Side-chain swaps in a nanobody against a Vibrionaceae toxin

The target is a toxin from Vibrionaceae, or possibly one domain of it: MSKYVLSTGAQTDLIDIRQYTLDKWGQVQWKGYFAELKSTMILLAENPAIGAKTLDLGDNYFRFPLKHHVIYYIQQPTQIVIVAVLGKSMSPQKHFEIIN

The starting nanobody, numbered sequentially along its chain, is: ELQLVESGGGLVQAGGSLTVSCAASGDISGIAIMGWSRQAPGKERELVAEIIIDVGEDYADTVKGRFTISRDNAKNTLYLQMNSLKPEDTAMYYCAAQVAIGRVISIAHWGQGTQVTVSG

Predicted starting complex, target first:
Amino acid sequence: MSKYVLSTGAQTDLIDIRQYTLDKWGQVQWKGYFAELKSTMILLAENPAIGAKTLDLGDNYFRFPLKHHVIYYIQQPTQIVIVAVLGKSMSPQKHFEIIN
Amino acid sequence: ELQLVESGGGLVQAGGSLTVSCAASGDISGIAIMGWSRQAPGKERELVAEIIIDVGEDYADTVKGRFTISRDNAKNTLYLQMNSLKPEDTAMYYCAAQVAIGRVISIAHWGQGTQVTVSG
Repeated sequence: MSKYVLSTGAQTDLIDIRQYTLDKWGQVQWKGYFAELKSTMILLAENPAIGAKTLDLGDNYFRFPLKHHVIYYIQQPTQIVIVAVLGKSMSPQKHFEIIN
Repeated sequence: ELQLVESGGGLVQAGGSLTVSCAASGDISGIAIMGWSRQAPGKERELVAEIIIDVGEDYADTVKGRFTISRDNAKNTLYLQMNSLKPEDTAMYYCAAQVAIGRVISIAHWGQGTQVTVSG
């Protein structure tokens, strides 16, 4: 079983990314990018310390940048929580609920 | 309470096909991910395939091209179509679901499993 979980906000972000990618570039581009997103979430679940702390959101928040998006997550003892997947120009405080 | 019930396991000869099913019932409205994992005797449980609902699906390398995961939203049932089965696919197959409740953290729910045995 994967050691990551998605918040409802992160799921919504992924659905939005899918729709945008399909509309602009089509199915092949979405399948490739989804594979990249998925492999990155698995990598973070296996190696949670590789992300950067995001101190302006709280002590337990981390981020990991990709080419077009930033994955925001919380590290827990046995899993990570993917809290958002936001475009690089987006403000995290406007786009997801802080869990504290 | 969310309940997951697997069915469709059995004995099949190498090279054969089998479909296993997972019916979800109870509090199903928050399911974000569904998937199949398997555990062979003496081995750790491994992810076989999963769907992120309305986003996409992924497979373990060992089953790519042979297995297909799908979901019937109207019946709230997850399927795993297994083709070109090998003795190495022999395992207990578990359905799992991740429930997301608002923005709070959720945990995975598991079924009790269905046995698939491939002889040959």

All structures and binding outcomes described here are computed predictions, and none comes from a laboratory measurement.

Variant 1. With the starting design as the reference, D58P replaces a CDR2 aspartate that rests against target Lys38. The calculation strongly disfavors the swap, and it is dropped. The variant has no reliable placement on the toxin. Proline removes a negative charge beside the lysine and also restricts the backbone, so either effect could be responsible.

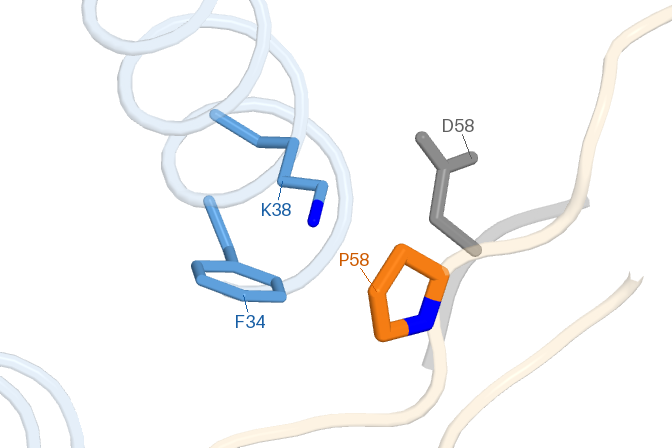
D58P near target Phe34 and Lys38, with the old side chain in gray, the new one in orange and target residues in blue. Only one of the repeated predictions is pictured each time, with dashes for its possible hydrogen bonds; the description keeps to bonds found in a majority of the models.

Variant 2. Ile52 in CDR2 lies against target Leu6 and Phe34, and I52G exchanges it for glycine. Computed binding goes down sharply, so isoleucine stays. No convincing complex emerges. Losing the side chain probably leaves a gap between hydrophobic residues on a target strand and helix, and glycine may loosen the loop as well.

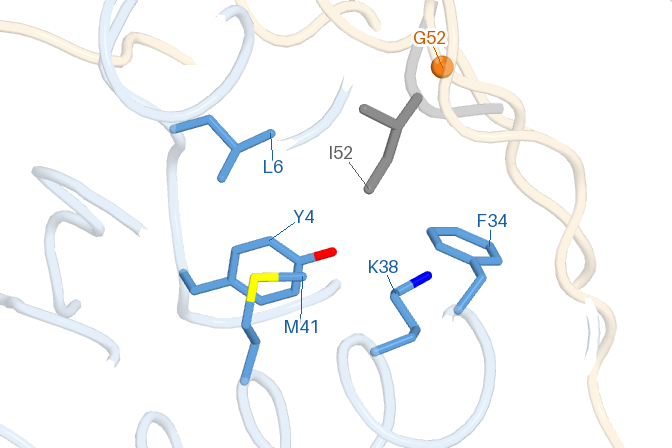
I52G laid onto the reference pose, with target Tyr4, Leu6, Phe34, Lys38 and Met41.

Variant 3. S106V changes a CDR3 serine that only grazes target Val5. The swap is expected to enhance affinity, and this variant becomes the reference. Val106 now sits against Val5, while nearby binder Val104 gains a contact with target Ile74. A branched, nonpolar side chain likely covers this hydrophobic part of the target strand better than a small hydroxyl-bearing one.

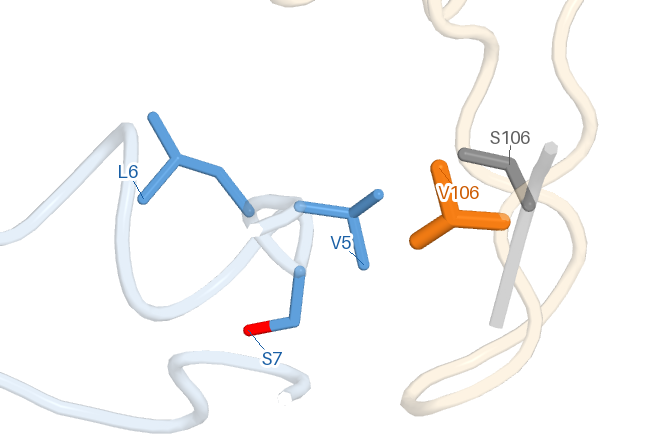
S106V beside target Val5, Leu6 and Ser7.

Variant 4. In CDR2, E50V replaces a glutamate that hydrogen-bonds to target Tyr4 and forms a salt bridge with target Lys38. The variant ranks far worse than the reference and is set aside. Its binding geometry is uncertain. Valine's side chain can supply neither polar interaction, and the missing negative charge next to the lysine is a plausible cause.

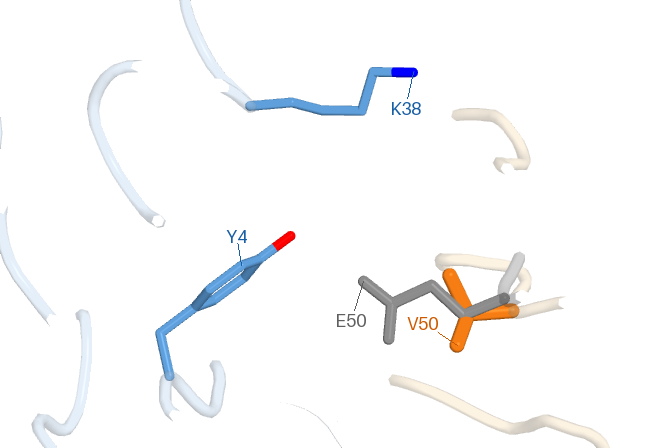
E50V with target Tyr4 and Lys38.

Variant 5. V99G alters a CDR3 valine that makes no consistent contact with the toxin. The swap is predicted to be severely damaging, and Val99 is retained. The nanobody no longer settles into a dependable pose, which direct contacts do not explain. Valine may support the shape of CDR3, whereas glycine allows many competing conformations.

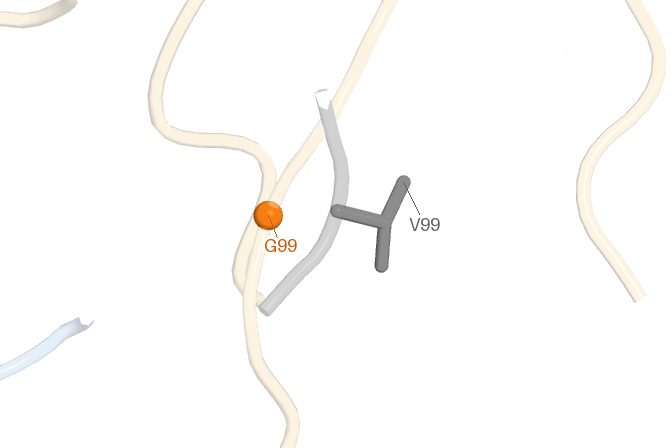
V99G laid onto the reference pose, with no target residue close enough to be drawn.

Variant 6. Asp54 of CDR2 touches target Ile15, and D54N turns its acid into an amide. Computed binding is essentially unchanged, so the reference stands. Asn54 meets Ile15 just as aspartate does. The two side chains are close in size and shape, which suggests that the charge contributes little here.

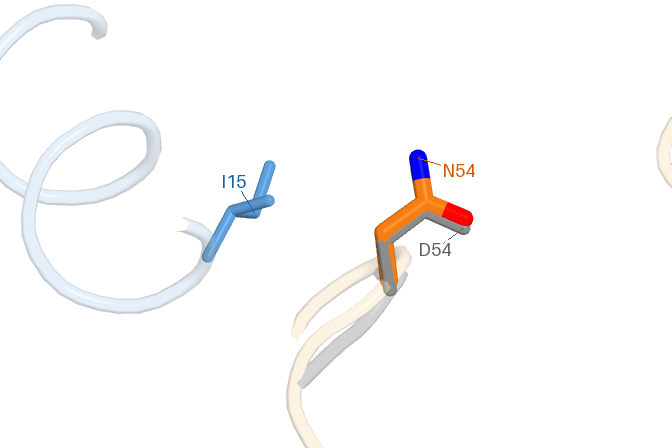
D54N next to target Ile15.

Variant 7. V106P puts proline in place of the CDR3 valine that leans on target Val5. This variant is heavily disfavored by the calculation, and Val106 remains. No trustworthy bound arrangement is found. Although proline is nonpolar, it lacks the backbone NH of both serine and valine, and its ring may bend this stretch away from the target.

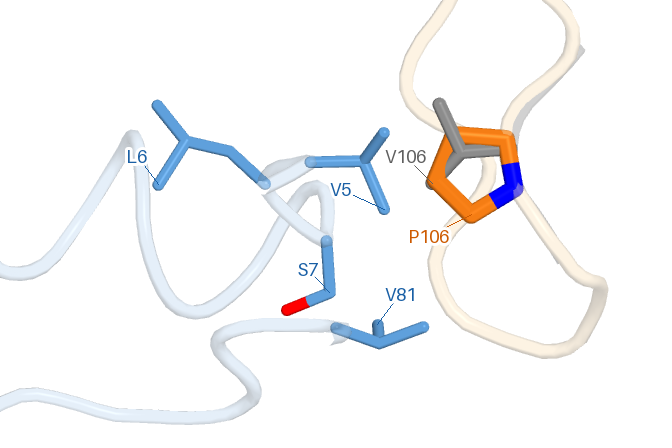
V106P among target Val5, Leu6, Ser7 and Val81.

Variant 8. Val55 in CDR2 nestles among target Leu14, Ile15, Trp30 and Phe34, and its backbone hydrogen-bonds to Trp30. V55L substitutes leucine. The swap is expected to reduce affinity greatly and is not kept. The resulting complex is too uncertain to show new contacts. Leucine reaches farther than valine and may overfill this hydrophobic pocket between helical residues.

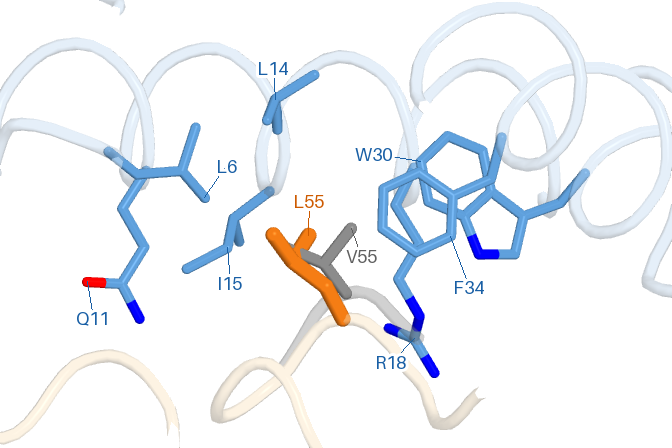
V55L with the surrounding target residues, including Leu14, Ile15, Trp30 and Phe34.

Variant 9. V55I places isoleucine at the same CDR2 site, where valine contacts target Leu14, Ile15, Trp30 and Phe34. Computed binding falls steeply, leaving valine in the reference. Again there is no well-defined pose. Isoleucine preserves valine's branching and adds just one carbon, so the two swaps together point to a tight limit on size.

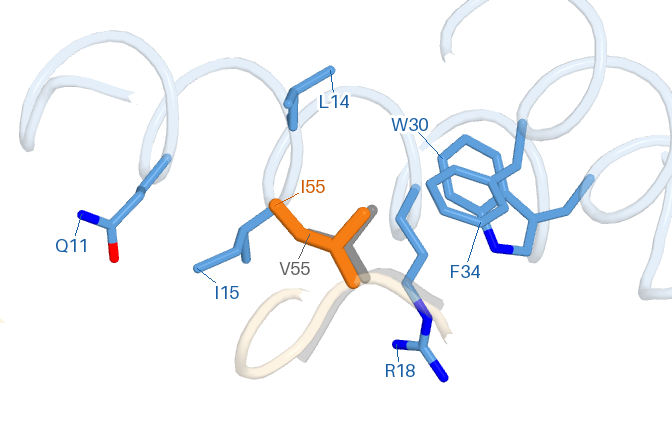
V55I amid target Gln11, Leu14, Ile15, Arg18, Trp30 and Phe34.

Variant 10. G102R gives a long, positively charged side chain to a CDR3 glycine with no lasting target contact. The swap is predicted to be tolerated, without a gain, and the reference is unchanged. Arg102 finds no stable partner either, although binder Val104 trades target Ile74 for target Val81 and Ile99. The arginine probably points into solvent while the loop exchanges comparable hydrophobic contacts.

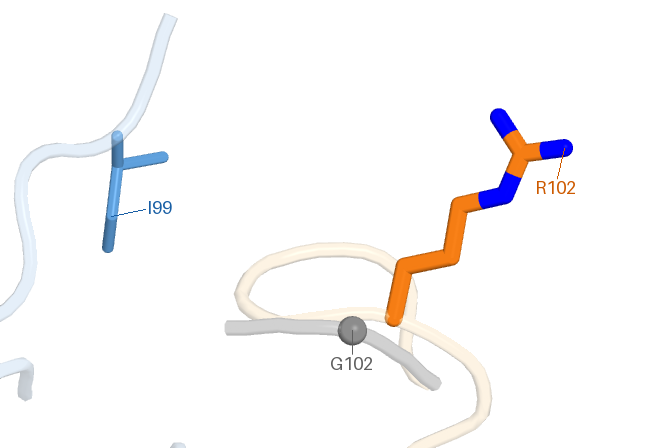
G102R shown with target Ile99.

Variant 11. In CDR2, Gly56 brushes target Phe34, and G56S adds a small polar side chain there. The variant ranks far below the reference, so glycine is kept. Its position on the toxin cannot be assigned with confidence. Serine may crowd Phe34, or the loop may need backbone angles that glycine adopts most easily in order to position binder Val55.

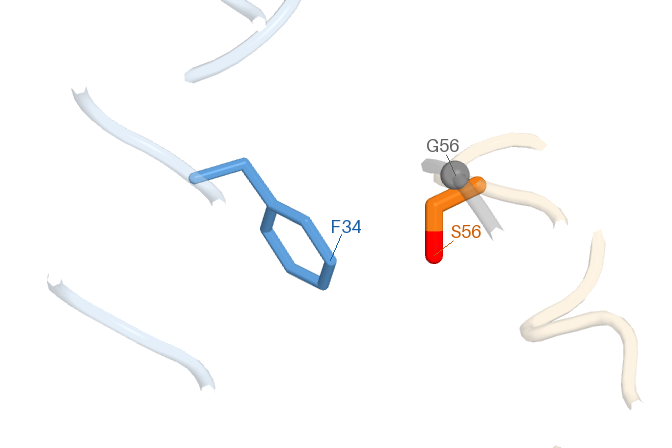
G56S beside target Phe34.

Variant 12. E50D shortens the CDR2 glutamate that hydrogen-bonds to target Tyr4 and pairs with the charge of target Lys38. The variant ranks about level with the reference, which keeps Glu50. Asp50 preserves the salt bridge but loses the bond to Tyr4. Read alongside E50V, this suggests that the negative charge matters more than the hydrogen bond or the exact length.

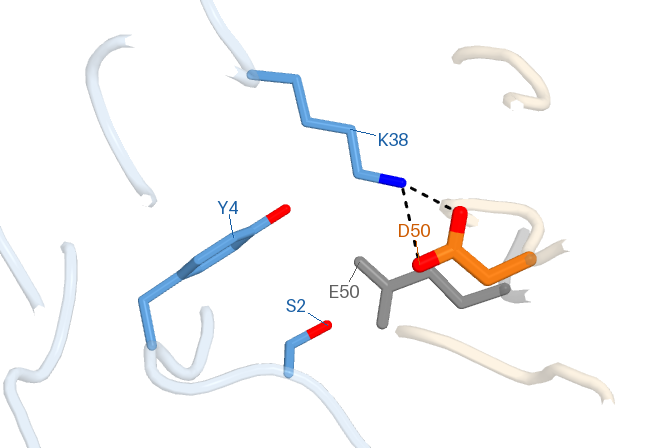
E50D with target Ser2, Tyr4 and Lys38.

Variant 13. Ile53 of CDR2 uses its backbone to hydrogen-bond to target Gln11, and I53V trims its side chain by one carbon. Computed binding holds steady, and the swap is not carried forward. Val53 makes the same bond. Because the interaction runs through the main chain, the extra carbon of isoleucine appears dispensable.

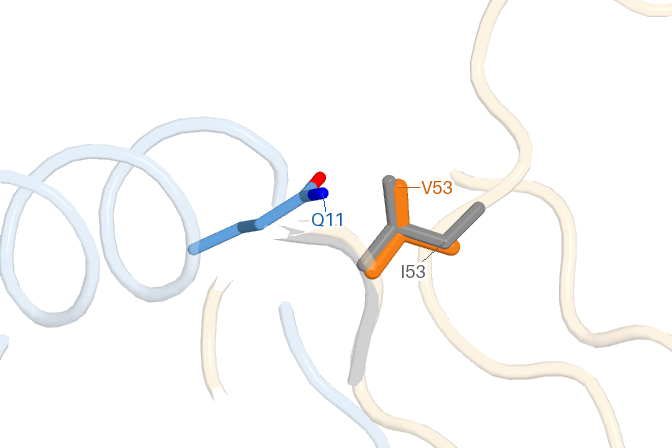
I53V next to target Gln11.

Variant 14. Q98V replaces a CDR3 glutamine that hydrogen-bonds to the backbone of target Tyr4 and lies against target Val5. The swap is predicted to be highly damaging, and Gln98 stays. No credible docking arrangement results. Valine is shorter and has no amide, so it presumably cannot satisfy the polar backbone groups along this target strand.

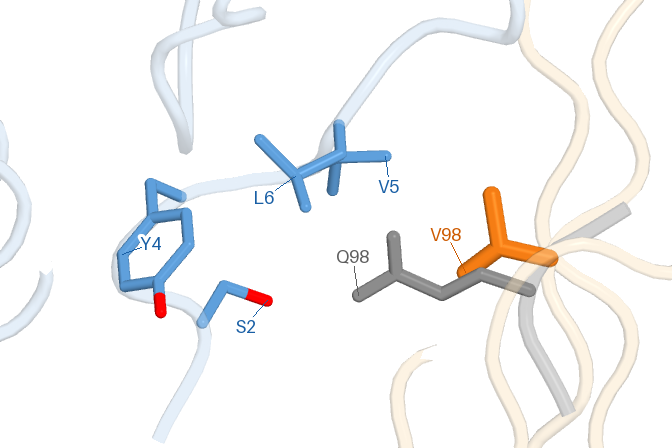
Q98V alongside target Ser2, Tyr4, Val5 and Leu6.

Variant 15. Ala100 in CDR3 makes only glancing contact with target Thr8, and A100D changes it to aspartate. The calculation favors this variant, which becomes the reference and carries both S106V and A100D. Asp100 fits against target Ser7 and Thr8 and hydrogen-bonds to both the backbone and the side chain of Thr8. Binder Val104 also picks up target Val83. Thr8 lies at the start of a helix, where free backbone NH groups welcome a short acidic side chain, and this likely explains the gain.

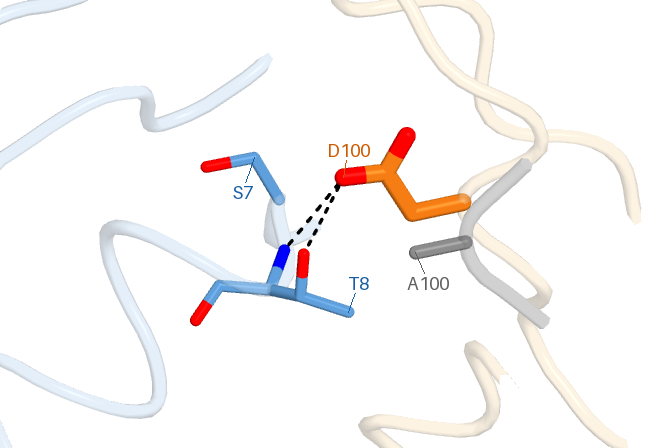
A100D beside target Ser7 and Thr8.

Variant 16. A32T changes a CDR1 alanine that contacts target Gln11. Computed binding goes up, and the swap joins S106V and A100D in the reference. Thr32 hydrogen-bonds to the backbone of target Leu6 and touches Leu6, Thr8 and Gln11. Elsewhere, binder Gln98 gains a bond to the Leu6 backbone, while binder Glu50 loses its bond to target Tyr4. Threonine seems to suit this junction of strand and helix because it offers a hydroxyl for bonding and a methyl for packing.

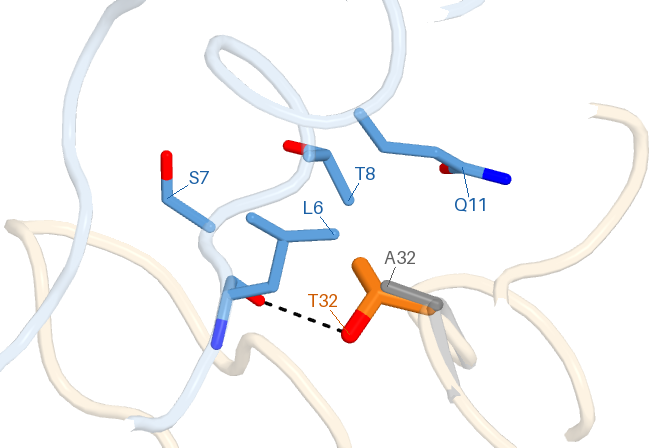
A32T among target Leu6, Ser7, Thr8 and Gln11.

Variant 17. I53Y introduces an aromatic ring at the CDR2 isoleucine whose backbone bonds to target Gln11. The variant ranks worse, so the reference retains Ile53. Tyr53 keeps the hydrogen bond, and the contacts therefore do not account for the decline. Since valine is tolerated here, the loop may prefer a compact, branched residue to a bulky ring.

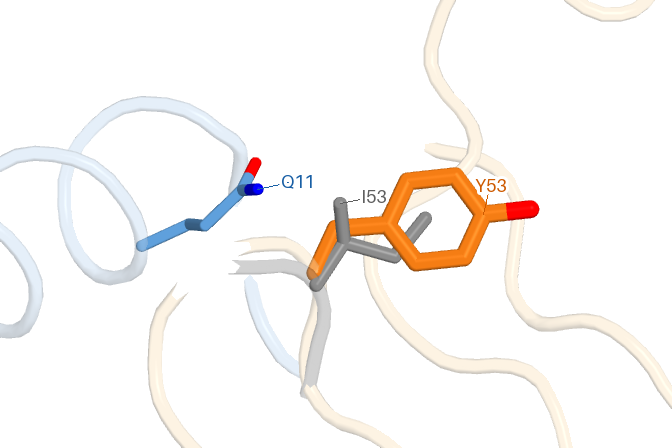
I53Y next to target Gln11.

Variant 18. Val104 in CDR3 rests on target Ile74 and Val83, and V104T exchanges one of its methyl groups for a hydroxyl. The swap is expected to leave affinity about the same, and valine is kept. Thr104 touches the same target residues. The similar shapes of the two side chains probably matter more here than their difference in polarity.

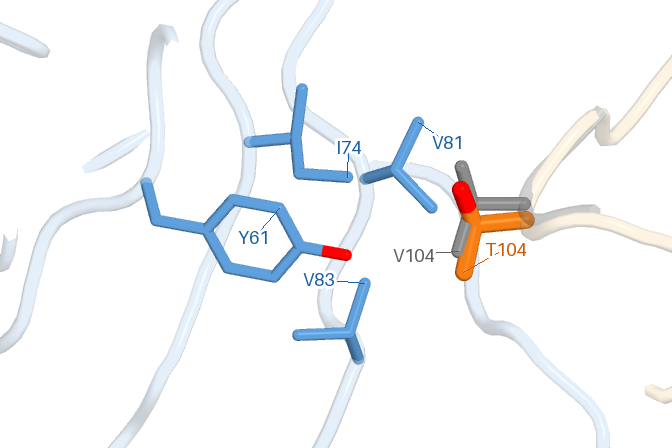
V104T with target Tyr61, Ile74, Val81 and Val83.

The best design overall combines A32T, A100D and S106V. It ranks far better than the starting nanobody, and its interface is predicted with confidence.

Its sequence is: ELQLVESGGGLVQAGGSLTVSCAASGDISGITIMGWSRQAPGKERELVAEIIIDVGEDYADTVKGRFTISRDNAKNTLYLQMNSLKPEDTAMYYCAAQVDIGRVIVIAHWGQGTQVTVSG

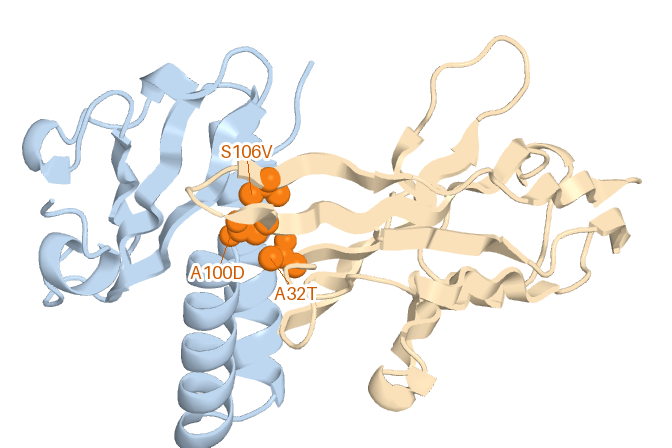
The whole final complex, with the target in pale blue, the binder in pale orange and the side chains changed by A32T, A100D and S106V as orange spheres.

Against this toxin, the predictions favor a binder that closely follows the target segment from Tyr4 to Gln11, where a strand leads into a helix. Polar side chains serve well where they can reach the target backbone: threonine at binder position 32, glutamine at 98 and aspartate at 100. Beside them, valine at 106 covers target Val5, and either valine or threonine at 104 meets target Ile74 and Val83.

In CDR2, the predictions favor closely fitted hydrophobic residues flanked by negative charge. Binder Ile52 spans target Leu6 and Phe34, and binder Val55 occupies the pocket lined by target Leu14, Ile15, Trp30 and Phe34. Target Lys38 pairs with binder Asp58 and with an acid at position 50, which can be glutamate or aspartate. There is more latitude at binder positions 53, 54 and 102, which accept valine, asparagine and arginine, respectively.

The changes to avoid, by these calculations, are enlarging binder Val55, replacing Glu50 or Gln98 with a small hydrophobic residue and, less severely, placing tyrosine at 53. Swaps that alter backbone freedom also call for care. Proline at 58 or 106, glycine at 52 or 99, and serine in place of Gly56 are all predicted to be very damaging, even where the original residue has little or no contact with the toxin.